# Side-chain changes in a nanobody designed against a bacterial SRPBCC protein

The target was a bacterial SRPBCC domain-containing protein, or possibly one domain of it. Its binding site was largely helical, with aromatic and methionine side chains lying among acidic ones.

Target sequence: MNKLKFSITINASKARVWDTMLNDATYRIWTEAFAPGCYYVGDWSEGSKILFLASRETGDSGMVSRIKENRLHEYISIEHLGMVENGKEDTTSDAIKEWAGVLENYTFKDVNGITELFIEMDSNEEYSDMFNDMWPKALTKLKELSESN

Starting sequence of the 125-residue nanobody: QVQLQESGGGTVQPGGSLKLSCSAAPEISGKIKMMGWFRQAPGQEREFVAGIILLFGITYYADSVKGRFTISRDNAMNAVYLQMNSVKAEDTAVYYCAAGKRPSGYIKIDDVDYWGQGTQVTVSS

Predicted structure:
Amino acid sequence: MNKLKFSITINASKARVWDTMLNDATYRIWTEAFAPGCYYVGDWSEGSKILFLASRETGDSGMVSRIKENRLHEYISIEHLGMVENGKEDTTSDAIKEWAGVLENYTFKDVNGITELFIEMDSNEEYSDMFNDMWPKALTKLKELSESN
Amino acid sequence: QVQLQESGGGTVQPGGSLKLSCSAAPEISGKIKMMGWFRQAPGQEREFVAGIILLFGITYYADSVKGRFTISRDNAMNAVYLQMNSVKAEDTAVYYCAAGKRPSGYIKIDDVDYWGQGTQVTVSS
């Protein structure tokens, strides 16, 4: 497992960036870079189970996860537990064991009223090119949304 | 020696539907991270049609097939399917299953690690 790191400076408060990132309507927008029709089911409270899903013609699928840590406007740690396909969760099969326990961490820092957002995620080397393409696009959209209105 | 096995090719009328299948042999199924379909018409280069990142289910399509073709995978992530709807004469080609060890957006032909033998799809009246 390698750690992938991404960052972006957003001219908005931490509270604004946080709300934009997590809110259902805006979450669906900035995450489009990862897959068409991304959304979540669940909540962001510490310890909560949450599903990260994408729309598919054959039924929605994605990740089953839990919020490992939530420090309001400061830090979120997401632990990915497995995959979900049409409501059926798989946290145990060999096919998904390489991703069980992967962390996706978000750090929000205030620098004179501007937010520096840092993302760290565990990943296999084989996926590095994919994520290195997707994350900057997603973060640019998050910045645009956070800085609007 | 057959590491990817295609099936489902044949003749179909314009506007019709056809479903292709491809299964990965056990010895490669743990190594591949992406599967997809390419096609080749006579006198043409092999071109990308559709791809799927097996673990995440993320799909990619050539512009020429978007909205008409759907790629999917089985739950064990050892097979992929191409549902071809609203087919056109231009879809006539040999369709090749492809698999790769390193996922990326659109699969480049040079990044394919395993090829199927091909299955003919013919769109004719």

All structures and effects on binding were computed with a model, not measured. Residues are numbered sequentially along each chain, without an antibody scheme.

Initially, the binder's CDR2 loop met the site's hydrophobic residues, while basic side chains from CDR1, CDR3 and the framework paired with its acids. Each round modified the best design so far, called the baseline.

## Round 1: glycine 105 to threonine

Changing glycine 105 to threonine gave about the same predicted affinity, and the baseline was retained. In CDR3, Gly105 had made no persistent contact, whereas Thr105 hydrogen-bonded to target Asp133 and rested against it and Met134. The added contacts brought no evident advantage.

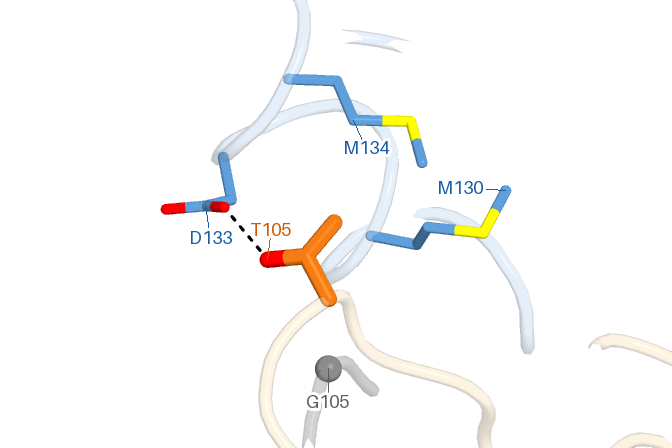
Glycine 105 to threonine, with the old residue gray, the new side chain orange, and target Met130, Asp133 and Met134 blue. Dashes in these pictures mark polar contacts in a single prediction; a bond that most other predictions lack is treated as absent in the text.

## Round 2: lysine 33 to arginine, isoleucine 58 to tyrosine, tyrosine 60 to phenylalanine

These three changes left a weaker predicted binder and were discarded. In CDR1, Arg33 still touched target Tyr127 but lacked lysine's salt bridge to target Glu98. In CDR2, Tyr58 pressed against target Ala35 and Met134, which isoleucine had only grazed, and position 60 remained peripheral. The lost bridge may have mattered, but no change was isolated.

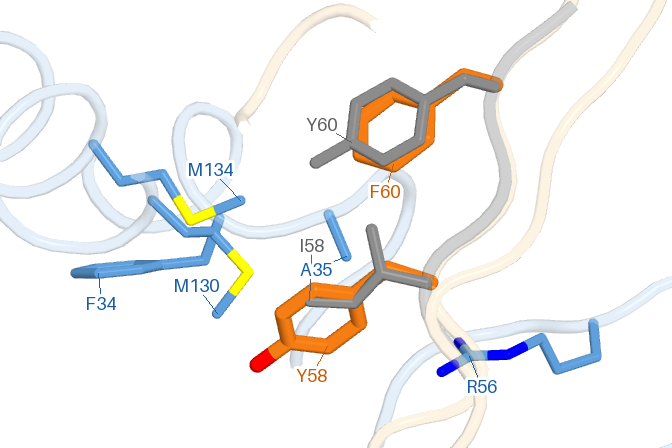
Isoleucine 58 to tyrosine and tyrosine 60 to phenylalanine, near target Phe34, Ala35 and Met134.

## Round 3: phenylalanine 56 to leucine

In modelled binding, phenylalanine 56 to leucine made the design far inferior to the baseline. The CDR2 ring had nestled among target Trp99, Tyr127, Met130 and Phe131, and the variant could not be placed reliably. Leucine, smaller and not aromatic, probably filled this pocket poorly.

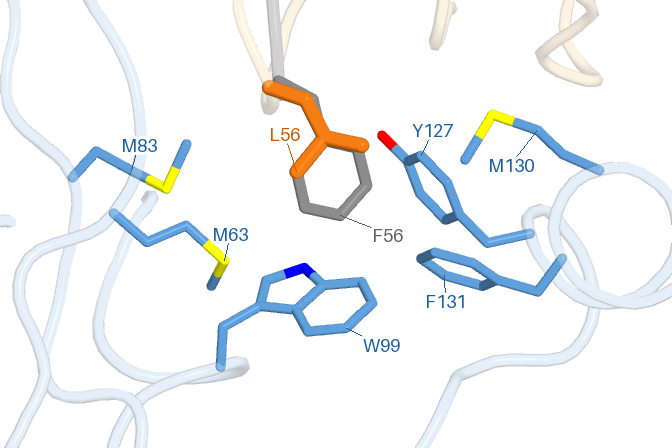
Phenylalanine 56 to leucine, among target Trp99, Tyr127, Met130 and Phe131.

## Round 4: leucine 55 to tyrosine, phenylalanine 56 to tyrosine, isoleucine 58 to glycine

The model judged these CDR2 changes strongly detrimental and found no dependable binding geometry. Leu55 had lain against target Met83 and Trp99, beside the binder's Phe56. Burying two hydroxyls there may have been costly, and glycine may have loosened the loop, but the effects were inseparable.

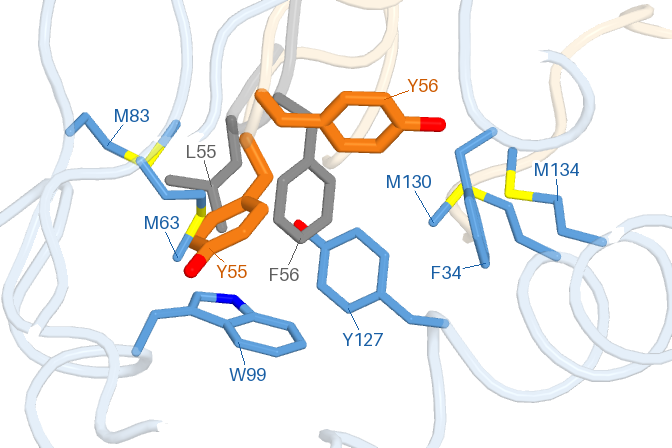
Leucine 55 to tyrosine and phenylalanine 56 to tyrosine, overlaid on the baseline pose near target Met83, Trp99 and Tyr127.

## Round 5: phenylalanine 56 to tryptophan

With phenylalanine 56 changed to tryptophan, the nanobody was expected to bind far worse. No convincing complex replaced the original packing against the target's aromatic cluster. Aromatic character alone was apparently insufficient, and the failure of both larger and smaller residues suggested a close fit to the phenyl ring.

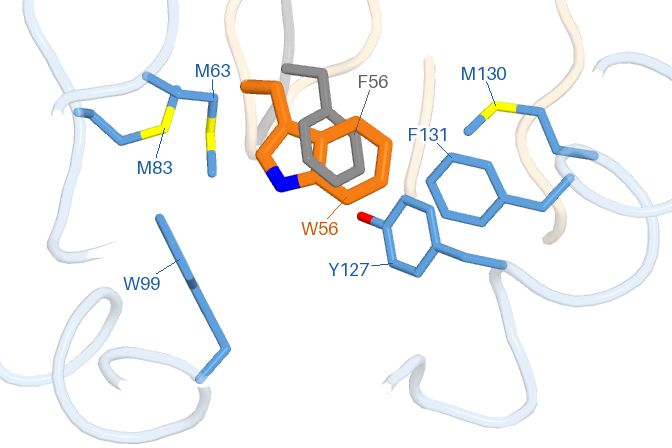
Phenylalanine 56 to tryptophan, among target Trp99, Tyr127 and Phe131.

## Round 6: leucine 55 to serine

Changing leucine 55 to serine sharply lowered predicted affinity and left the binder's placement uncertain. A short, polar side chain presumably could not cover target Met83 and Trp99 as leucine had.

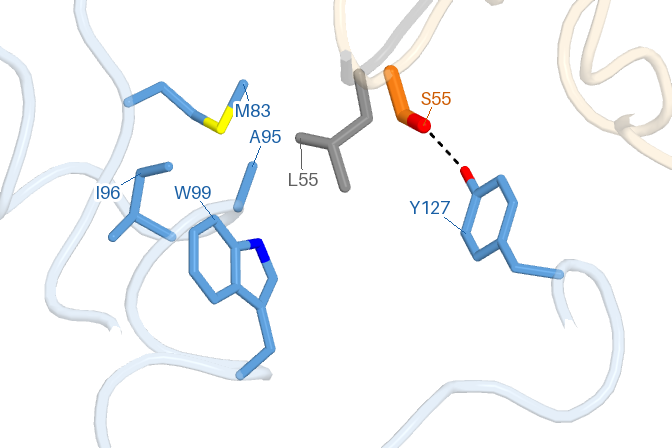
Leucine 55 to serine, near target Met83, Ile96 and Trp99.

## Round 7: isoleucine 52 to methionine, leucine 55 to threonine, lysine 101 to valine

This variant's computed affinity fell far below the baseline's, and its contacts could not be assigned. Ile52 in CDR2 had lacked a stable partner, and Lys101 in CDR3 had only brushed target Glu126. Losing the hydrophobic packing of the binder's Leu55 was therefore a plausible, though unproven, cause.

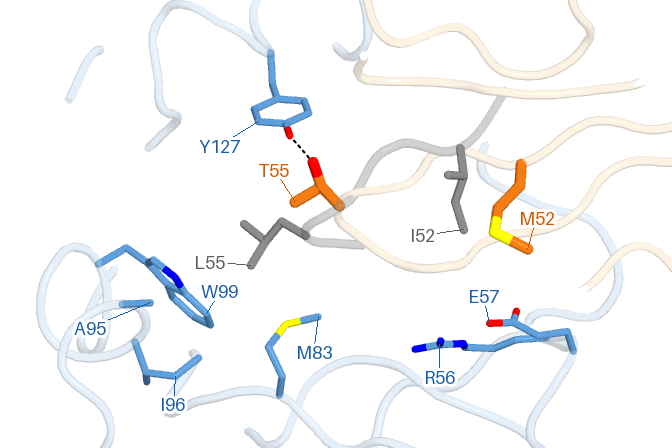
Leucine 55 to threonine and isoleucine 52 to methionine, with target Arg56, Met83 and Trp99.

## Round 8: glycine 57 to phenylalanine, isoleucine 58 to leucine, arginine 102 to methionine

Together these changes produced a much weaker predicted binder with no trustworthy orientation. In CDR3, Arg102 had formed salt bridges with target Glu125 and Asp129, which neutral methionine could not reproduce. Both CDR2 residues had touched the target only lightly, although new bulk there might also have interfered.

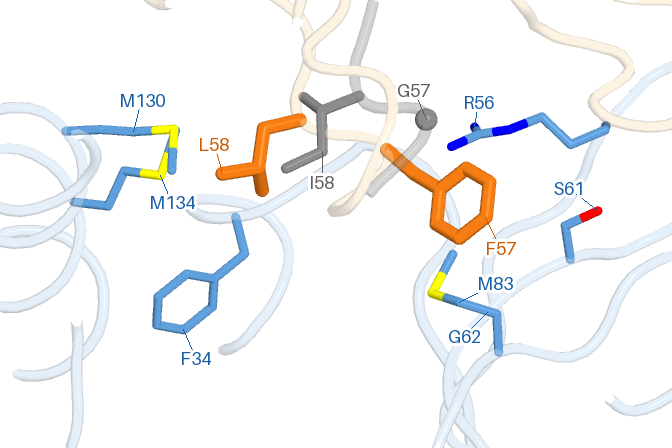
Glycine 57 to phenylalanine and isoleucine 58 to leucine, near target Phe34, Arg56 and Met134.

## Round 9: glycine 57 to valine

In predicted binding, glycine 57 to valine made the design superior, and it became the baseline. Glycine had merely skimmed target Arg56, whereas Val57 formed a backbone hydrogen bond to it and leaned on target Ser61. The binder's Lys33 also gained contact with target Glu126. A compact, branched residue may have steadied CDR2.

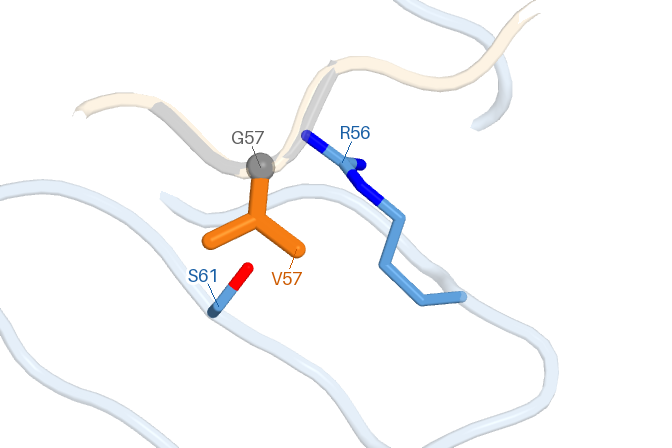
Glycine 57 to valine, beside target Arg56 and Ser61.

## Round 10: proline 103 to lysine

Proline 103 to lysine was computed to be highly detrimental. The CDR3 proline had sat against target Tyr127 and Met130, and no reliable arrangement emerged with lysine. A long, charged chain probably suited this nonpolar patch poorly, despite the acids nearby.

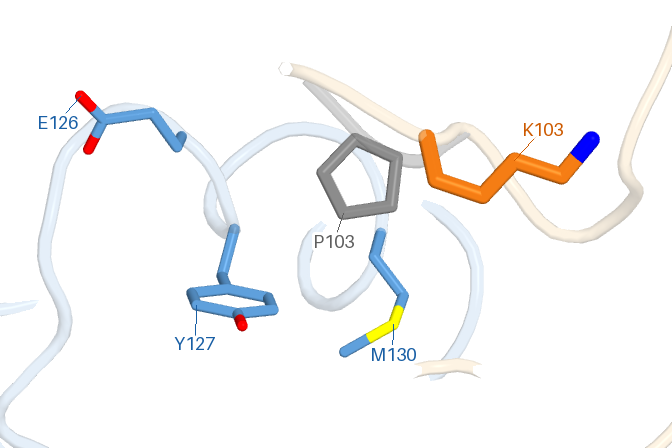
Proline 103 to lysine, near target Glu126, Tyr127 and Met130.

## Round 11: valine 57 to tyrosine, arginine 102 to lysine, proline 103 to arginine

With these changes in place, the nanobody was predicted to bind far worse and could not be positioned with confidence. Arg103 again put a long cation where proline had packed. However, tyrosine might also have crowded target Ser61, and lysine might have bridged target Glu125 and Asp129 less well than arginine.

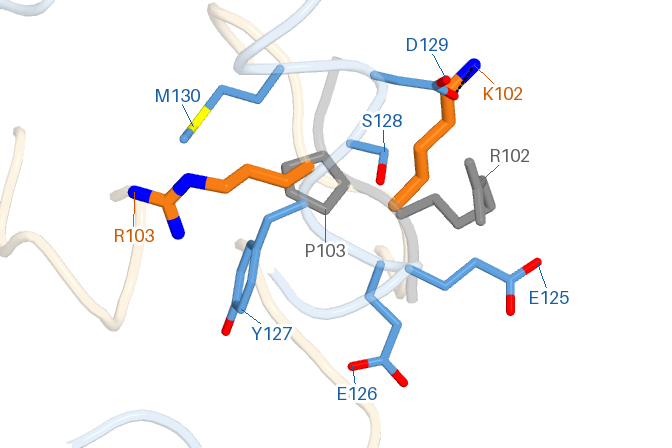
Proline 103 to arginine and arginine 102 to lysine, near target Glu125, Tyr127 and Asp129.

## Round 12: lysine 33 to asparagine

Changing lysine 33 to asparagine greatly reduced modelled affinity. Asn33 held target Tyr127 through packing and a backbone hydrogen bond, but the salt bridge to target Glu98 disappeared. Despite some new CDR2 contacts, Phe56 lost target Trp99, and Arg102 lost its bridge to target Glu125. A long, basic residue here may have helped align the whole interface.

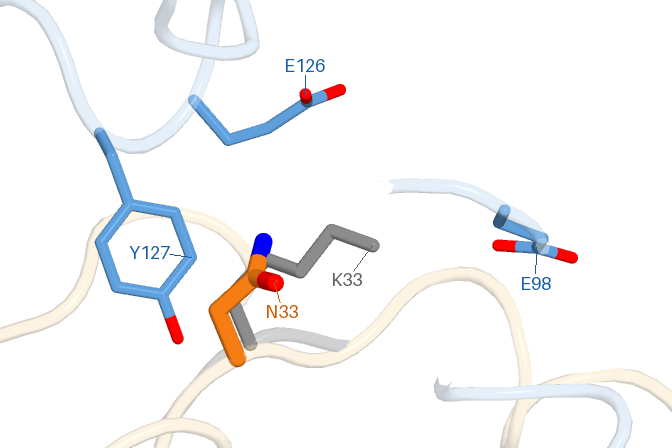
Lysine 33 to asparagine, near target Glu98, Glu126 and Tyr127.

## Round 13: leucine 55 to phenylalanine

After leucine 55 was changed to phenylalanine, predicted affinity seemed about the same, so leucine stayed. The ring reached target Met83 and Ile96 as well as Trp99, leucine's partner in this baseline. The patch apparently tolerated a larger hydrophobic group without rewarding it.

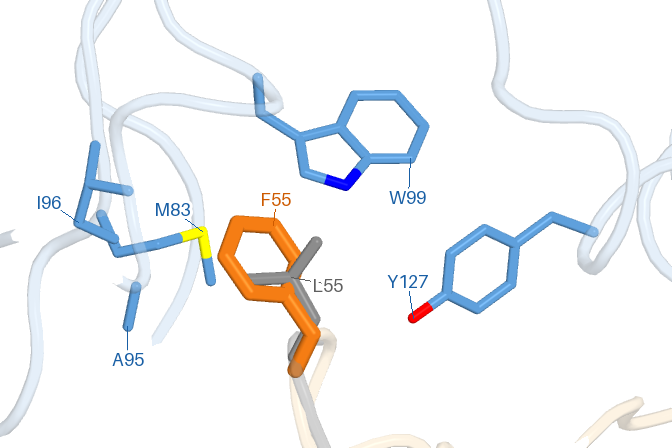
Leucine 55 to phenylalanine, beside target Met83, Ile96 and Trp99.

## Round 14: isoleucine 53 to leucine

Isoleucine 53 to leucine left a weaker binder in the model. Both CDR2 side chains touched target Met130, but Phe56 lost target Phe131 and Arg102 lost its salt bridge to target Glu125. Gains included a bridge from Lys33 to target Glu126. Moving the side chain's branch point may have shifted neighbouring residues unfavorably.

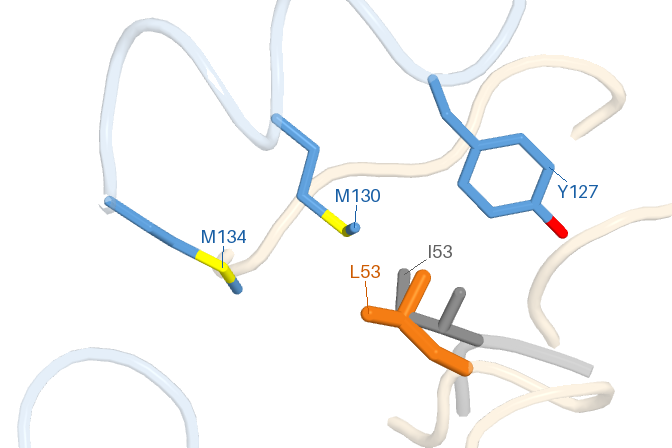
Isoleucine 53 to leucine, near target Tyr127, Met130 and Met134.

## Round 15: lysine 33 to arginine, isoleucine 53 to valine, glycine 105 to threonine

In expected binding, this combination surpassed the baseline, and all three changes were carried forward. Arg33 lay against target Glu126 and Tyr127 without bridging Glu98, Val53 kept target Met130, and Thr105 again engaged target Asp133 and Met134. Arg102 gained a hydrogen bond to target Ser128.

No single change could be credited: Thr105 alone had been neutral, Arg33 had belonged to a weaker variant, and Val53 was never tested separately.

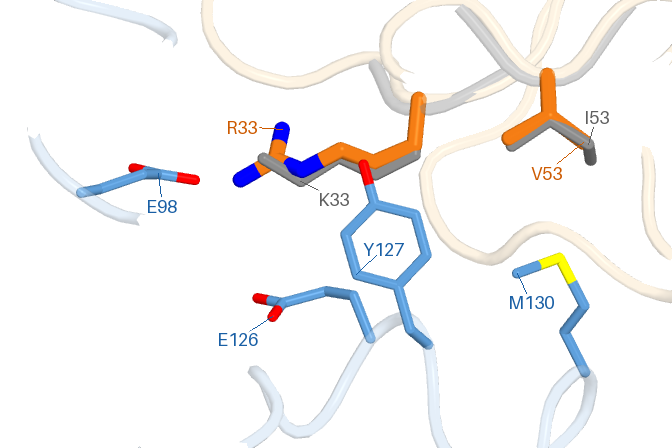
Lysine 33 to arginine and isoleucine 53 to valine, near target Glu98, Tyr127 and Met130.

## Round 16: leucine 55 to arginine

The computed verdict on leucine 55 to arginine was unfavorable, and leucine was kept. Leucine had contacted target Ile96 and Trp99; arginine stretched along target Met83, Trp99 and Tyr127 and hydrogen-bonded to Asn124. Among other shifts, the binder's Phe56 lost contact with target Trp99 and Arg56. Arginine's aliphatic stem may have partly replaced leucine while disturbing its neighbour.

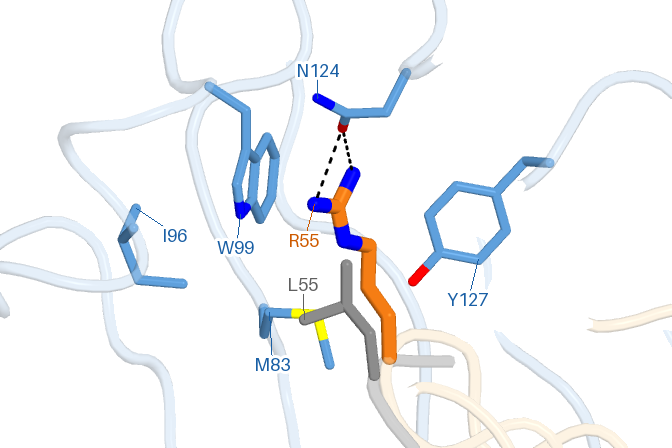
Leucine 55 to arginine, among target Met83, Trp99, Asn124 and Tyr127.

## Round 17: proline 103 to alanine

Changing proline 103 to alanine raised predicted affinity and set a new baseline. Ala103 preserved proline's contact with target Tyr127, added target Met130, and formed a backbone-to-backbone hydrogen bond with target Glu126. Val57 also settled against target Arg56. Unlike proline, alanine offered a backbone NH, and unlike lysine it was probably small enough to fit.

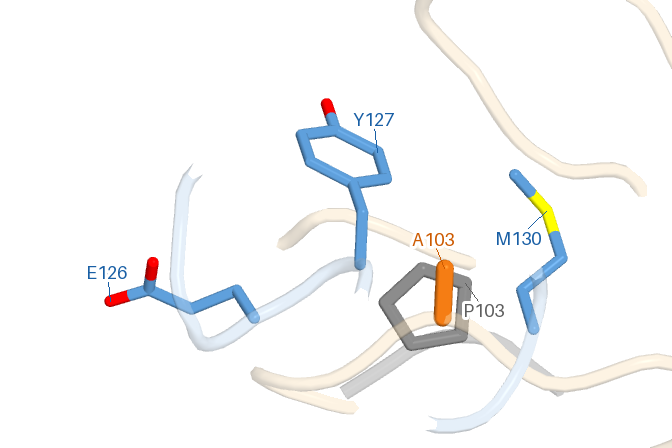
Proline 103 to alanine, beside target Glu126, Tyr127 and Met130.

## The resulting design

The best design came from round 17 and was predicted to bind far better than the start, with a confidently modelled interface. It combined lysine 33 to arginine, isoleucine 53 to valine, glycine 57 to valine, proline 103 to alanine and glycine 105 to threonine.

Final sequence: QVQLQESGGGTVQPGGSLKLSCSAAPEISGKIRMMGWFRQAPGQEREFVAGIVLLFVITYYADSVKGRFTISRDNAMNAVYLQMNSVKAEDTAVYYCAAGKRASTYIKIDDVDYWGQGTQVTVSS

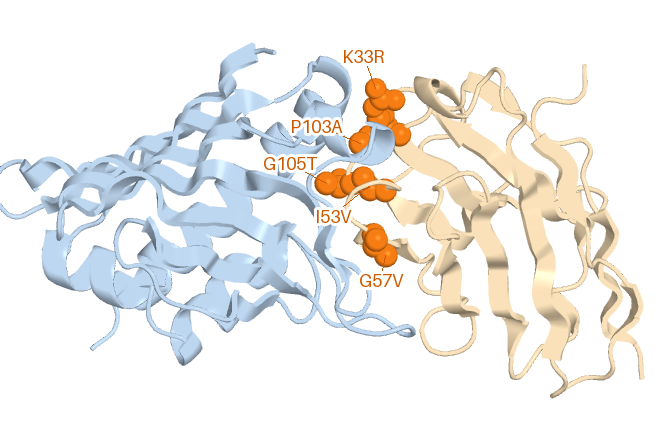
The final complex, with the target pale blue, the binder pale orange and the changed side chains as orange spheres.

## What the predictions favored

The predictions favored a hydrophobic CDR2 centred on phenylalanine at 56, seated among target Met83, Trp99, Tyr127, Met130 and Phe131. Binder position 55 accepted leucine or phenylalanine, 53 suited β-branched valine or isoleucine, and 57 benefited from valine.

Around this core, long basic side chains met the target's acids. In the final model, Arg33 did bridge target Glu98, Arg102 bridged target Glu125 and Asp129, and framework Arg73 bridged target Glu85, although Arg102 was never varied alone and Arg73 not at all. Binder position 103 did best with a small residue offering a backbone NH, while threonine at 105 was compatible without showing a benefit of its own.

The predictions argued against resizing the binder's Phe56, placing polar or charged residues at 55, using leucine at 53, putting a short neutral residue at 33, or introducing long cations at 103. Added contacts alone were a poor guide, particularly when established ones were lost.